Researcher: What surface does this minibinder cover on its target, the AsnC/Lrp ligand binding domain-containing transcription regulator from Actinomycetes?

The target sequence is: MEAAGIIRGYRAVVDAAAMGYGFEVLLFATLSRPDAVTEFDAAVAGIPEVIEAQRLFGEPDYLIRVVTADLPSYQHLYESVLVHLPGVRGLNSTIVMKQAVHPRPLPDRPPRAVTTPAAHARRAPA

The starting binder is: STPSERLFMQFFRNLNFELDRLARTIDFDNFKLAKRIVLQLGAENPDEKERMRRLKAKLARVDRLYEAKKRNQ

In silico complex, binder last:
């Protein structure tokens, strides 16, 4: 597995709340122009409180996961940093209430391909 | 509106919606979290203060419902 490059490394799964990050927000960002993406990505990557960021098809353009100690800490981060992200037209902050599924290992079984009947026998994506 | 005012409204709407949902469900962990967050949300102008008064009144009502639910478990 490691010798084949399939396992890229190991890391502990840490409970953010236990580490003092008891406030989590999903930040949805919409950019004013498509050419701001590179600058936006670089700016977001420099924010320690951002633990995930994903560019999305459609609108909004981004889903960003932010953790802070509490609500006032998020307000400070929002006002001092997040509203100034390059190219931002709109921000929507939604509080995370519950982890319905915690981060976990990949399924042991290979993914099943979704096959179209007869018409395309060579389509067998994983 | 200012960025601070927009953020207040986003969080107010989140919490107001969730308290209504919690009143109709059984979810003690989410209620504990929602209660904590409501008590952290500050108000800076008269409109926000009135909204917070109403939100805290709703919190008190849902808190009573959750105490009753705990007894019926």
């Amino acid at each position: 597995m490691e010798a084949a490059g399939i396992i890229r490394g190991y890391r502990a799964v840490v409970d953010a709340a236990a580490m003092g990050y008891g406030f989590e927000v999903l930040l949805f960002a919409t950019l004013s122009r498509p050419d701001a993406v590179t600058e936006f990505d670089a700016a977001v990557a420099g924010i320690p409180e951002v633990i995930e960021a994903q560019r999305l098809f459609g609108e909004p353009d981004y889903l960003i996961r932010v953790v802070t100690a509490d609500l006032p800490s998020y307000q400070h981060l929002y006002e001092s940093v997040l509203v100034h992200l390059p190219g931002v037209r709109g921000l929507n902050s939604t509080i995370v209430m519950k982890q319905a599924v915690h981060p976990r290992p990949l399924p042991d079984r290979p993914p099943r391909a979704v096959t179209t009947p007869a018409a395309h026998a060579r389509r067998a994506p994983a | 509106s200012t960025p601070s005012e927009r953020l207040f409204m986003q969080f107010f709407r989140n919490l107001n919606f969730e308290l209504d949902r919690l009143a109709r469900t059984i979810d003690f962990d989410n209620f504990k979290l929602a209660k904590r967050i409501v008590l952290q949300l500050g108000a800076e102008n008269p409109d926000e203060k009135e909204r917070m008064r109403r939100l805290k009144a709703k919190l008190a009502r849902v808190d009573r419902l959750y105490e009753a639910k705990k007894r019926n478990q």

Modeller: It covers a largely hydrophobic patch formed by the target's helical residues Leu71, Tyr74 and Tyr78 and strand residues Phe23 and Ile95, along with the stretch from Leu91 to Met97. All structures and changes in binding described here are predictions, not measurements.

Researcher: How does a mutant with L15I, I37V and L41A fare?

Modeller: It ranks worse than the start. Originally, binder Leu15 rests on target Ile95, binder Ile37 on Phe23 and Ile95, and binder Leu41 on Leu71. The replacements may loosen this packing, but the mutant cannot be placed reliably on the target.

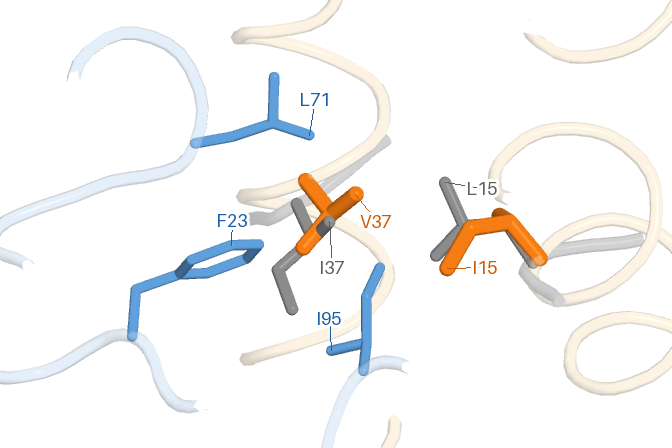
I37V and L15I near target Phe23, Leu71 and Ile95, with old side chains gray, new ones orange and target residues blue. Only one of the repeated predictions is pictured each time, with dashes for its possible hydrogen bonds; only those that persist from model to model count as bonds in the text.

Researcher: What about N14Q, N30S and L33V?

Modeller: Together they are expected to enhance affinity greatly, and all are carried forward. In the binder's first helix, Asn14 hydrogen-bonds to the backbone of target Ile95, while the longer glutamine also reaches that of Ser93. Binder positions 30 and 33 still touch target Met97. The extra reach plausibly helps, though no replacement is isolated here.

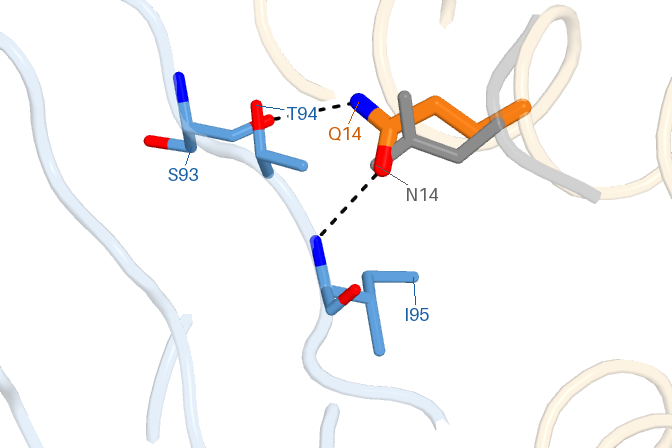
N14Q beside target Ser93, Thr94 and Ile95.

Researcher: And L7Y, on that background?

Modeller: It ranks far worse. Binder Leu7 lies against target Tyr74, Gln75 and Tyr78. Tyrosine keeps those neighbours and hydrogen-bonds to the backbone of target Leu71, but binder Gln10 loses its bond to Leu91 and binder Phe11 leaves Phe23. The larger ring may shift the first helix.

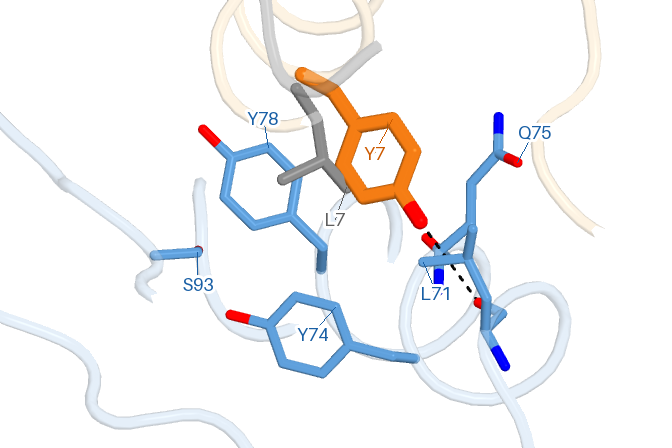
L7Y among target Leu71, Tyr74, Gln75 and Tyr78.

Researcher: What does I37A do in the second helix?

Modeller: It is predicted to be advantageous and joins the best design so far. Alanine gives up isoleucine's packing against target Phe23 and Ile95 and only grazes Leu71. However, binder Asp27 gains a salt bridge to target Lys98, binder Asp29 meets the same lysine, and binder Arg36 bonds to the backbone of target Ala69. Removing the beta-branched side chain may let the helix settle differently.

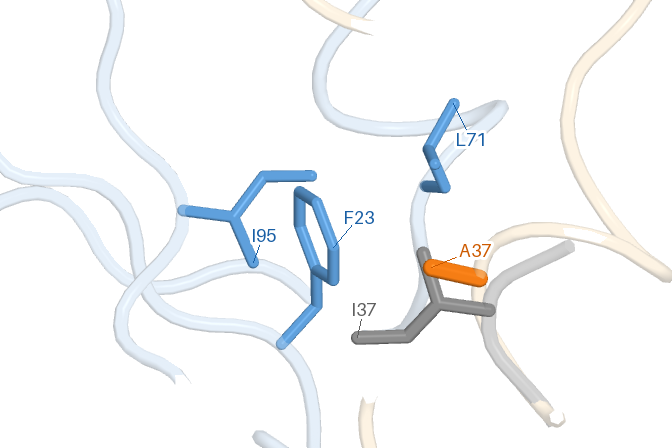
I37A facing target Phe23, Leu71 and Ile95.

Researcher: How do S4H, L7N and V33W compare?

Modeller: They are predicted to be very damaging. Binder His4 keeps serine's hydrogen bond to target Glu79, and binder Trp33 adds a backbone bond at target Met97. Binder Asn7 bonds to target Ser93 but abandons Tyr74 and Gln75. Losing leucine's hydrophobic cover is one possible cause.

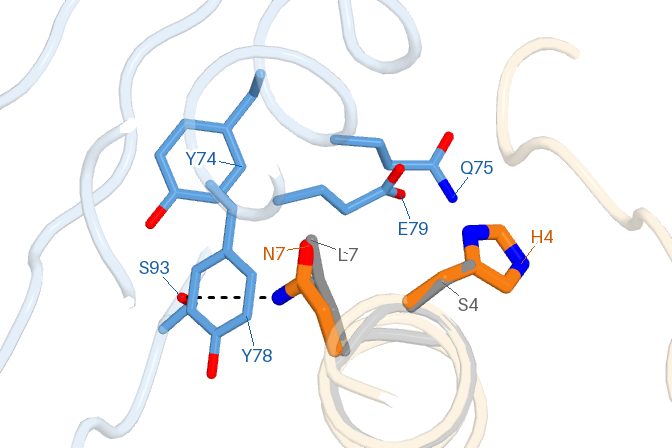
L7N and S4H with target Tyr74, Gln75, Tyr78, Glu79 and Ser93.

Researcher: And A37L?

Modeller: It ranks about the same, so alanine stays. Leucine reaches target Phe23, Leu71 and Ile95, while the binder's aspartates lose target Lys98 and its Arg36 loses Gly22. The gains and losses seem to cancel, so this position need not be small.

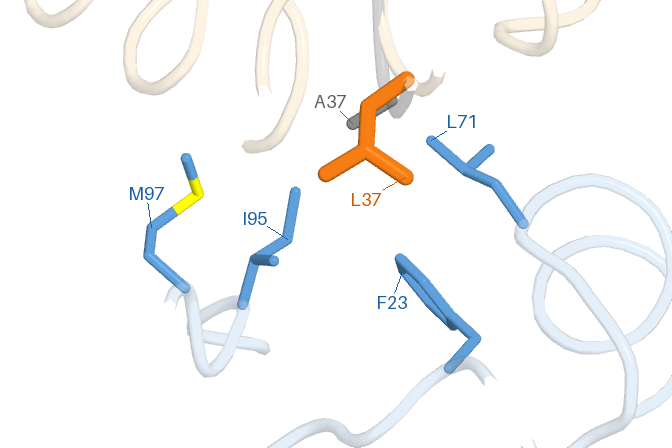
A37L near target Phe23, Leu71, Ile95 and Met97.

Researcher: What comes of L15F, D27Q and E44R?

Modeller: A large reduction in affinity is expected. Binder Arg44 turns a like-charge pairing with target Glu79 into a salt bridge, and binder Phe15 reaches target Leu71 as well as Ile95. But binder Gln27 cannot keep the bridge to target Lys98, and binder Phe11 and Gln14 lose their links to Phe23 and Ile95, respectively. Those losses apparently weigh more.

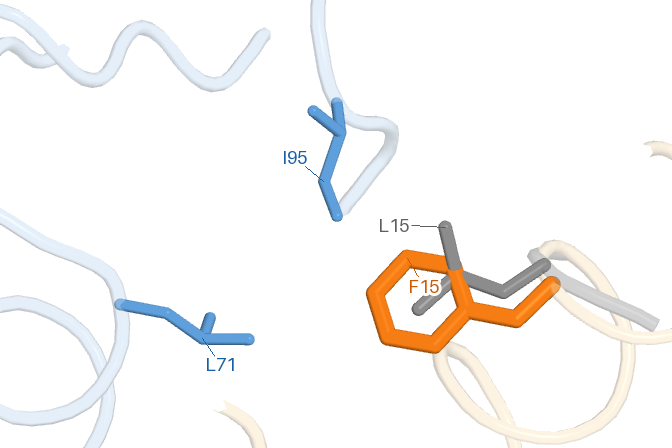
L15F beside target Leu71 and Ile95.

Researcher: Take A34V, Q40E and A68E.

Modeller: That mutant ranks far worse. Binder residue 34 still only brushes target Met97, and binder residue 68 has no stable partner. Binder Glu40 keeps glutamine's backbone bond to target Leu71 and its contact with Pro72, but stops packing against Leu71. Contacts with target Phe23 and Lys98 also go, with no clear culprit.

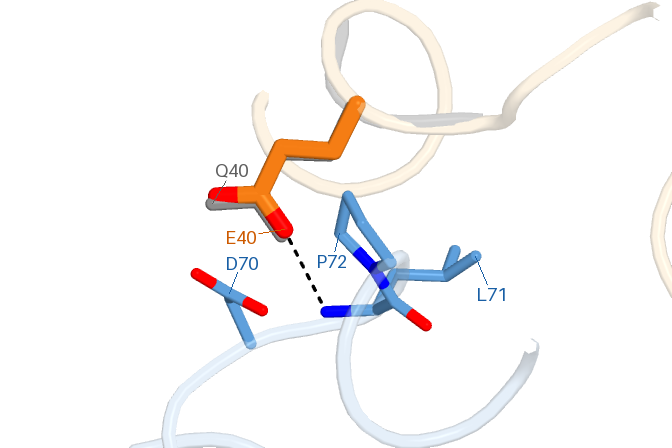
Q40E with target Asp70, Leu71 and Pro72.

Researcher: What if Q40E comes with F17S and Y66T?

Modeller: The combination is predicted to be tolerated, with no gain, and is not kept. Binder positions 17 and 66 make no lasting target contact before or after. Glu40 again holds the backbone of target Leu71, which suggests that it does not explain the previous loss by itself.

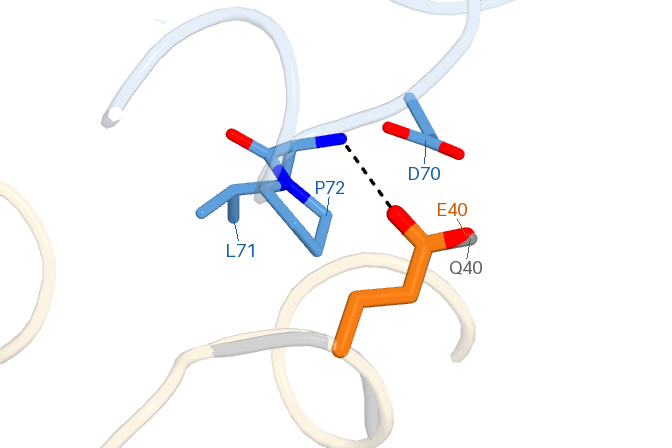
Q40E beside target Asp70, Leu71 and Pro72.

Researcher: And P3M, Q14L and V33M?

Modeller: They are expected to reduce affinity sharply. Binder Met3 stays on target Val83, and binder Met33 touches Phe23 as well as Met97. Binder Leu14 leans on target Thr94, but its nonpolar side chain cannot make glutamine's hydrogen bonds to the strand, which probably contributes.

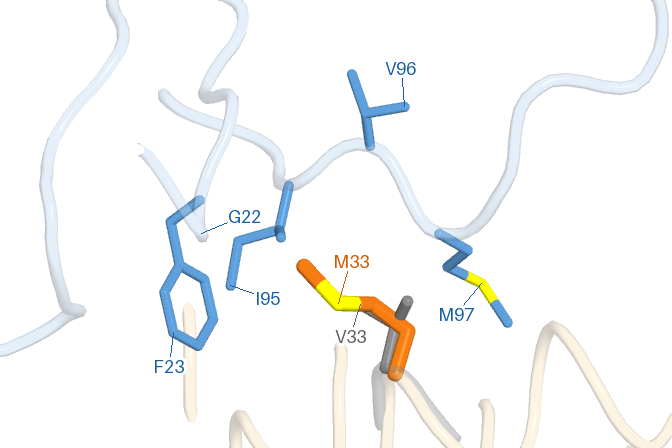
V33M near target Gly22, Phe23, Ile95 and Met97.

Researcher: How about L15V, D29E and A37Q?

Modeller: This mutant ranks far worse and has no dependable modelled arrangement. The replacements shorten the binder side chain on target Ile95, lengthen the one on Lys98 and put a polar group near Leu71. Any of these could contribute.

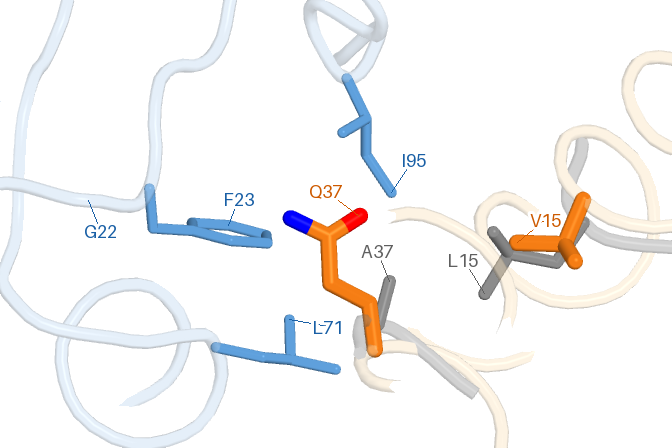
A37Q and L15V with target Gly22, Phe23, Leu71 and Ile95.

Researcher: What does A34V do alone?

Modeller: It is predicted to be damaging. Like alanine, valine scarcely meets target Met97, yet binder Leu15 loses target Ile95 and binder Asp27 and Asp29 lose Lys98. Branching here may disturb how the second helix sits, which could explain part of the loss when A34V comes with Q40E and A68E.

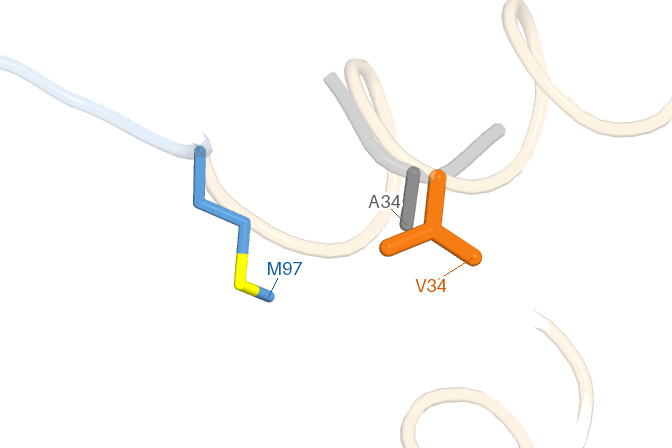
A34V beside target Met97.

Researcher: And Q14N, N16D and A68E?

Modeller: They rank worse than the best design so far. Binder Asn14 makes no persistent contact where glutamine bonds to target Ser93 and Ile95, and binder Gln10 switches its bond from target Leu91 to Asn92. Binder positions 16 and 68 stay off the target, so the shorter amide is the likeliest cause.

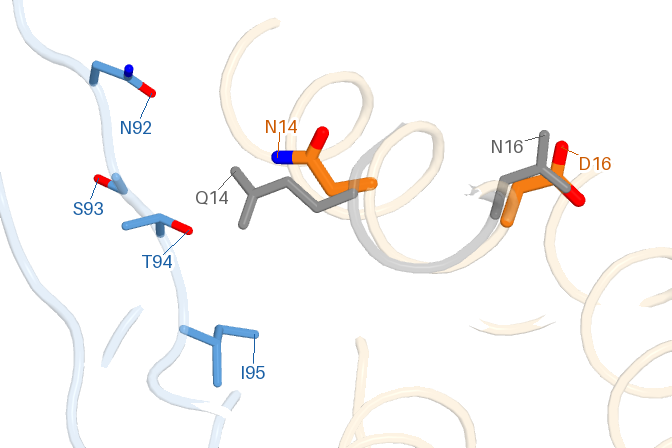
Q14N and N16D with target Asn92, Ser93, Thr94 and Ile95.

Researcher: What happens with T2S, Q14S and Q40E?

Modeller: Affinity is expected to fall. Binder residue 2 remains unengaged, and binder Glu40 keeps the bond to target Leu71 while now resting on Phe23. Binder Ser14 loses glutamine's strand bonds, suggesting that polarity without length is not enough.

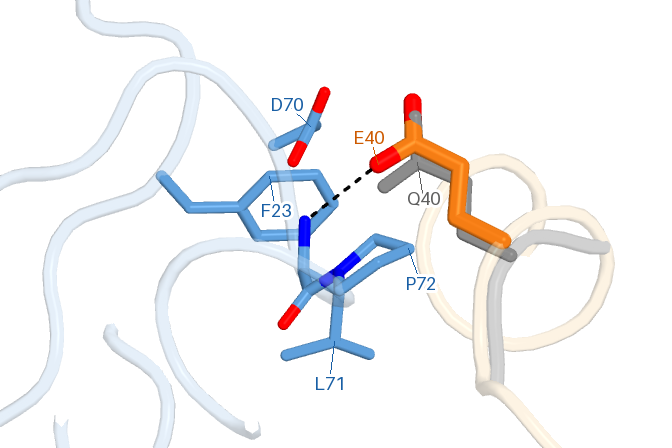
Q40E near target Phe23, Asp70, Leu71 and Pro72.

Researcher: How does F11W fare?

Modeller: It ranks far worse. Binder Phe11 nestles among target Phe23, Leu71, Tyr74, Ser93 and Ile95. Tryptophan trades Phe23 for Val25 and bonds to the Ser93 backbone, but binder Gln10 and Gln14 lose their bonds to target Leu91 and Ile95. The bigger ring seems to fit at its neighbours' expense.

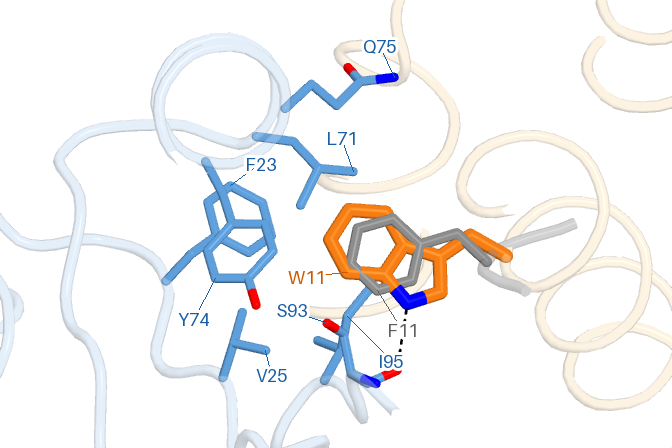
F11W among target Phe23, Val25, Leu71, Tyr74, Ser93 and Ile95.

Researcher: And F11D, E18Q and A37G?

Modeller: These are predicted to be severely damaging, and no trustworthy placement emerges. Aspartate would put a charge in the hydrophobic pocket that binder Phe11 fills, a likely penalty. Altering binder Glu18, which lies on target Met97, or adding a flexible glycine to the second helix may also matter.

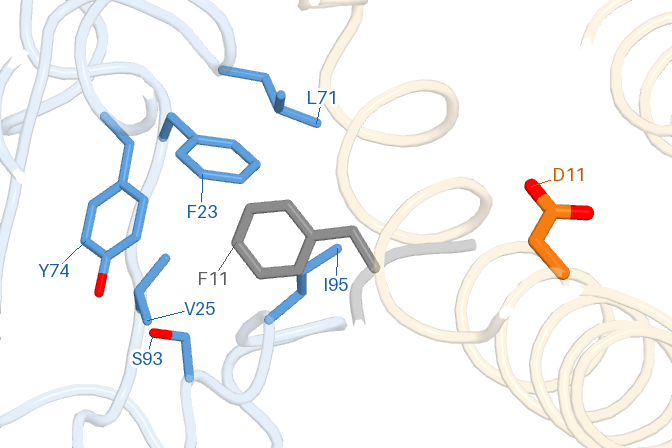
F11D laid onto the earlier design's pose, with target Phe23, Leu71, Tyr74 and Ile95.

Researcher: What about I26D, Q40E and Y66T?

Modeller: The ranking is essentially unchanged, and none is kept. Binder positions 26, in a loop, and 66, in the third helix, have no regular partner in either form. Binder Glu40 preserves the bond to target Leu71 and the contact with Pro72, which may be enough.

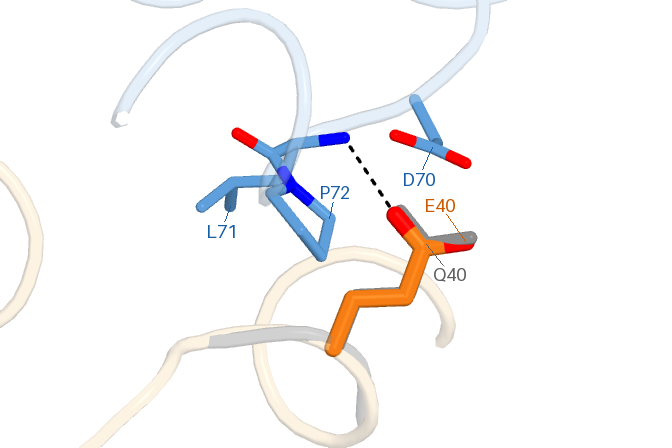
Q40E facing target Asp70, Leu71 and Pro72.

Researcher: And G42T?

Modeller: It is predicted to be tolerated, ranking about level, so glycine stays. In this binder loop, glycine hardly reaches target Gln75, whereas threonine hydrogen-bonds to it. The contacts do not explain why that brings no benefit.

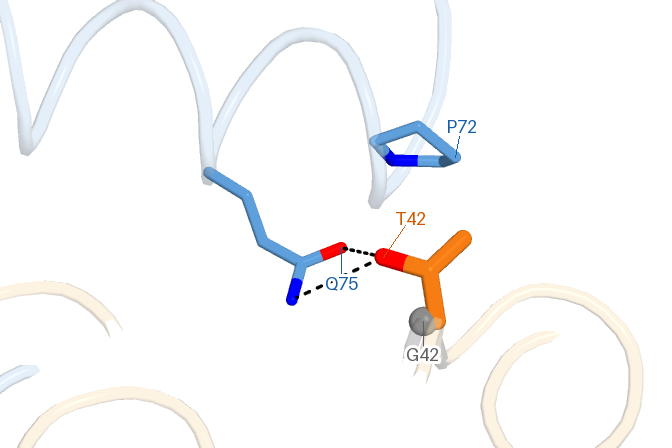
G42T near target Pro72 and Gln75.

Researcher: Which design ranks best overall?

Modeller: The one carrying N14Q, N30S, L33V and I37A, which ranks far better than the start and has a confidently predicted interface. Its sequence is: STPSERLFMQFFRQLNFELDRLARTIDFDSFKVAKRAVLQLGAENPDEKERMRRLKAKLARVDRLYEAKKRNQ

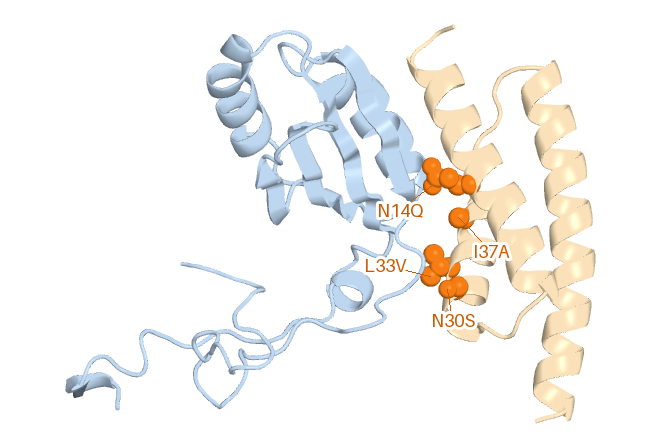
The whole final complex, with the target pale blue, the binder pale orange and side chains that differ from the start as orange spheres.

Researcher: So what does this target want from a binder?

Modeller: The predictions favor a first helix with closely fitting hydrophobic side chains: binder Leu7 against target Tyr74 and Tyr78, binder Phe11 in the pocket by Phe23, and binder Leu15 on Ile95. Beside them, binder Gln10 and Gln14 supply amides long enough to bond to the target's strand backbone.

Further along the binder, they favor alanine over valine at 34, and either alanine or leucine at 37. With alanine at 37, binder Asp27 and Asp29 engage target Lys98. Binder Arg36 and Gln40 hold the target backbone, and glutamate appears acceptable at 40.

They argue against larger rings at binder positions 7 and 11. Less directly, since those replacements come in groups, they disfavor small polar residues there, shorter or nonpolar ones at 14, and changes to Leu15. A new hydrogen bond or salt bridge is not expected to enhance affinity when it costs the first helix its existing fit.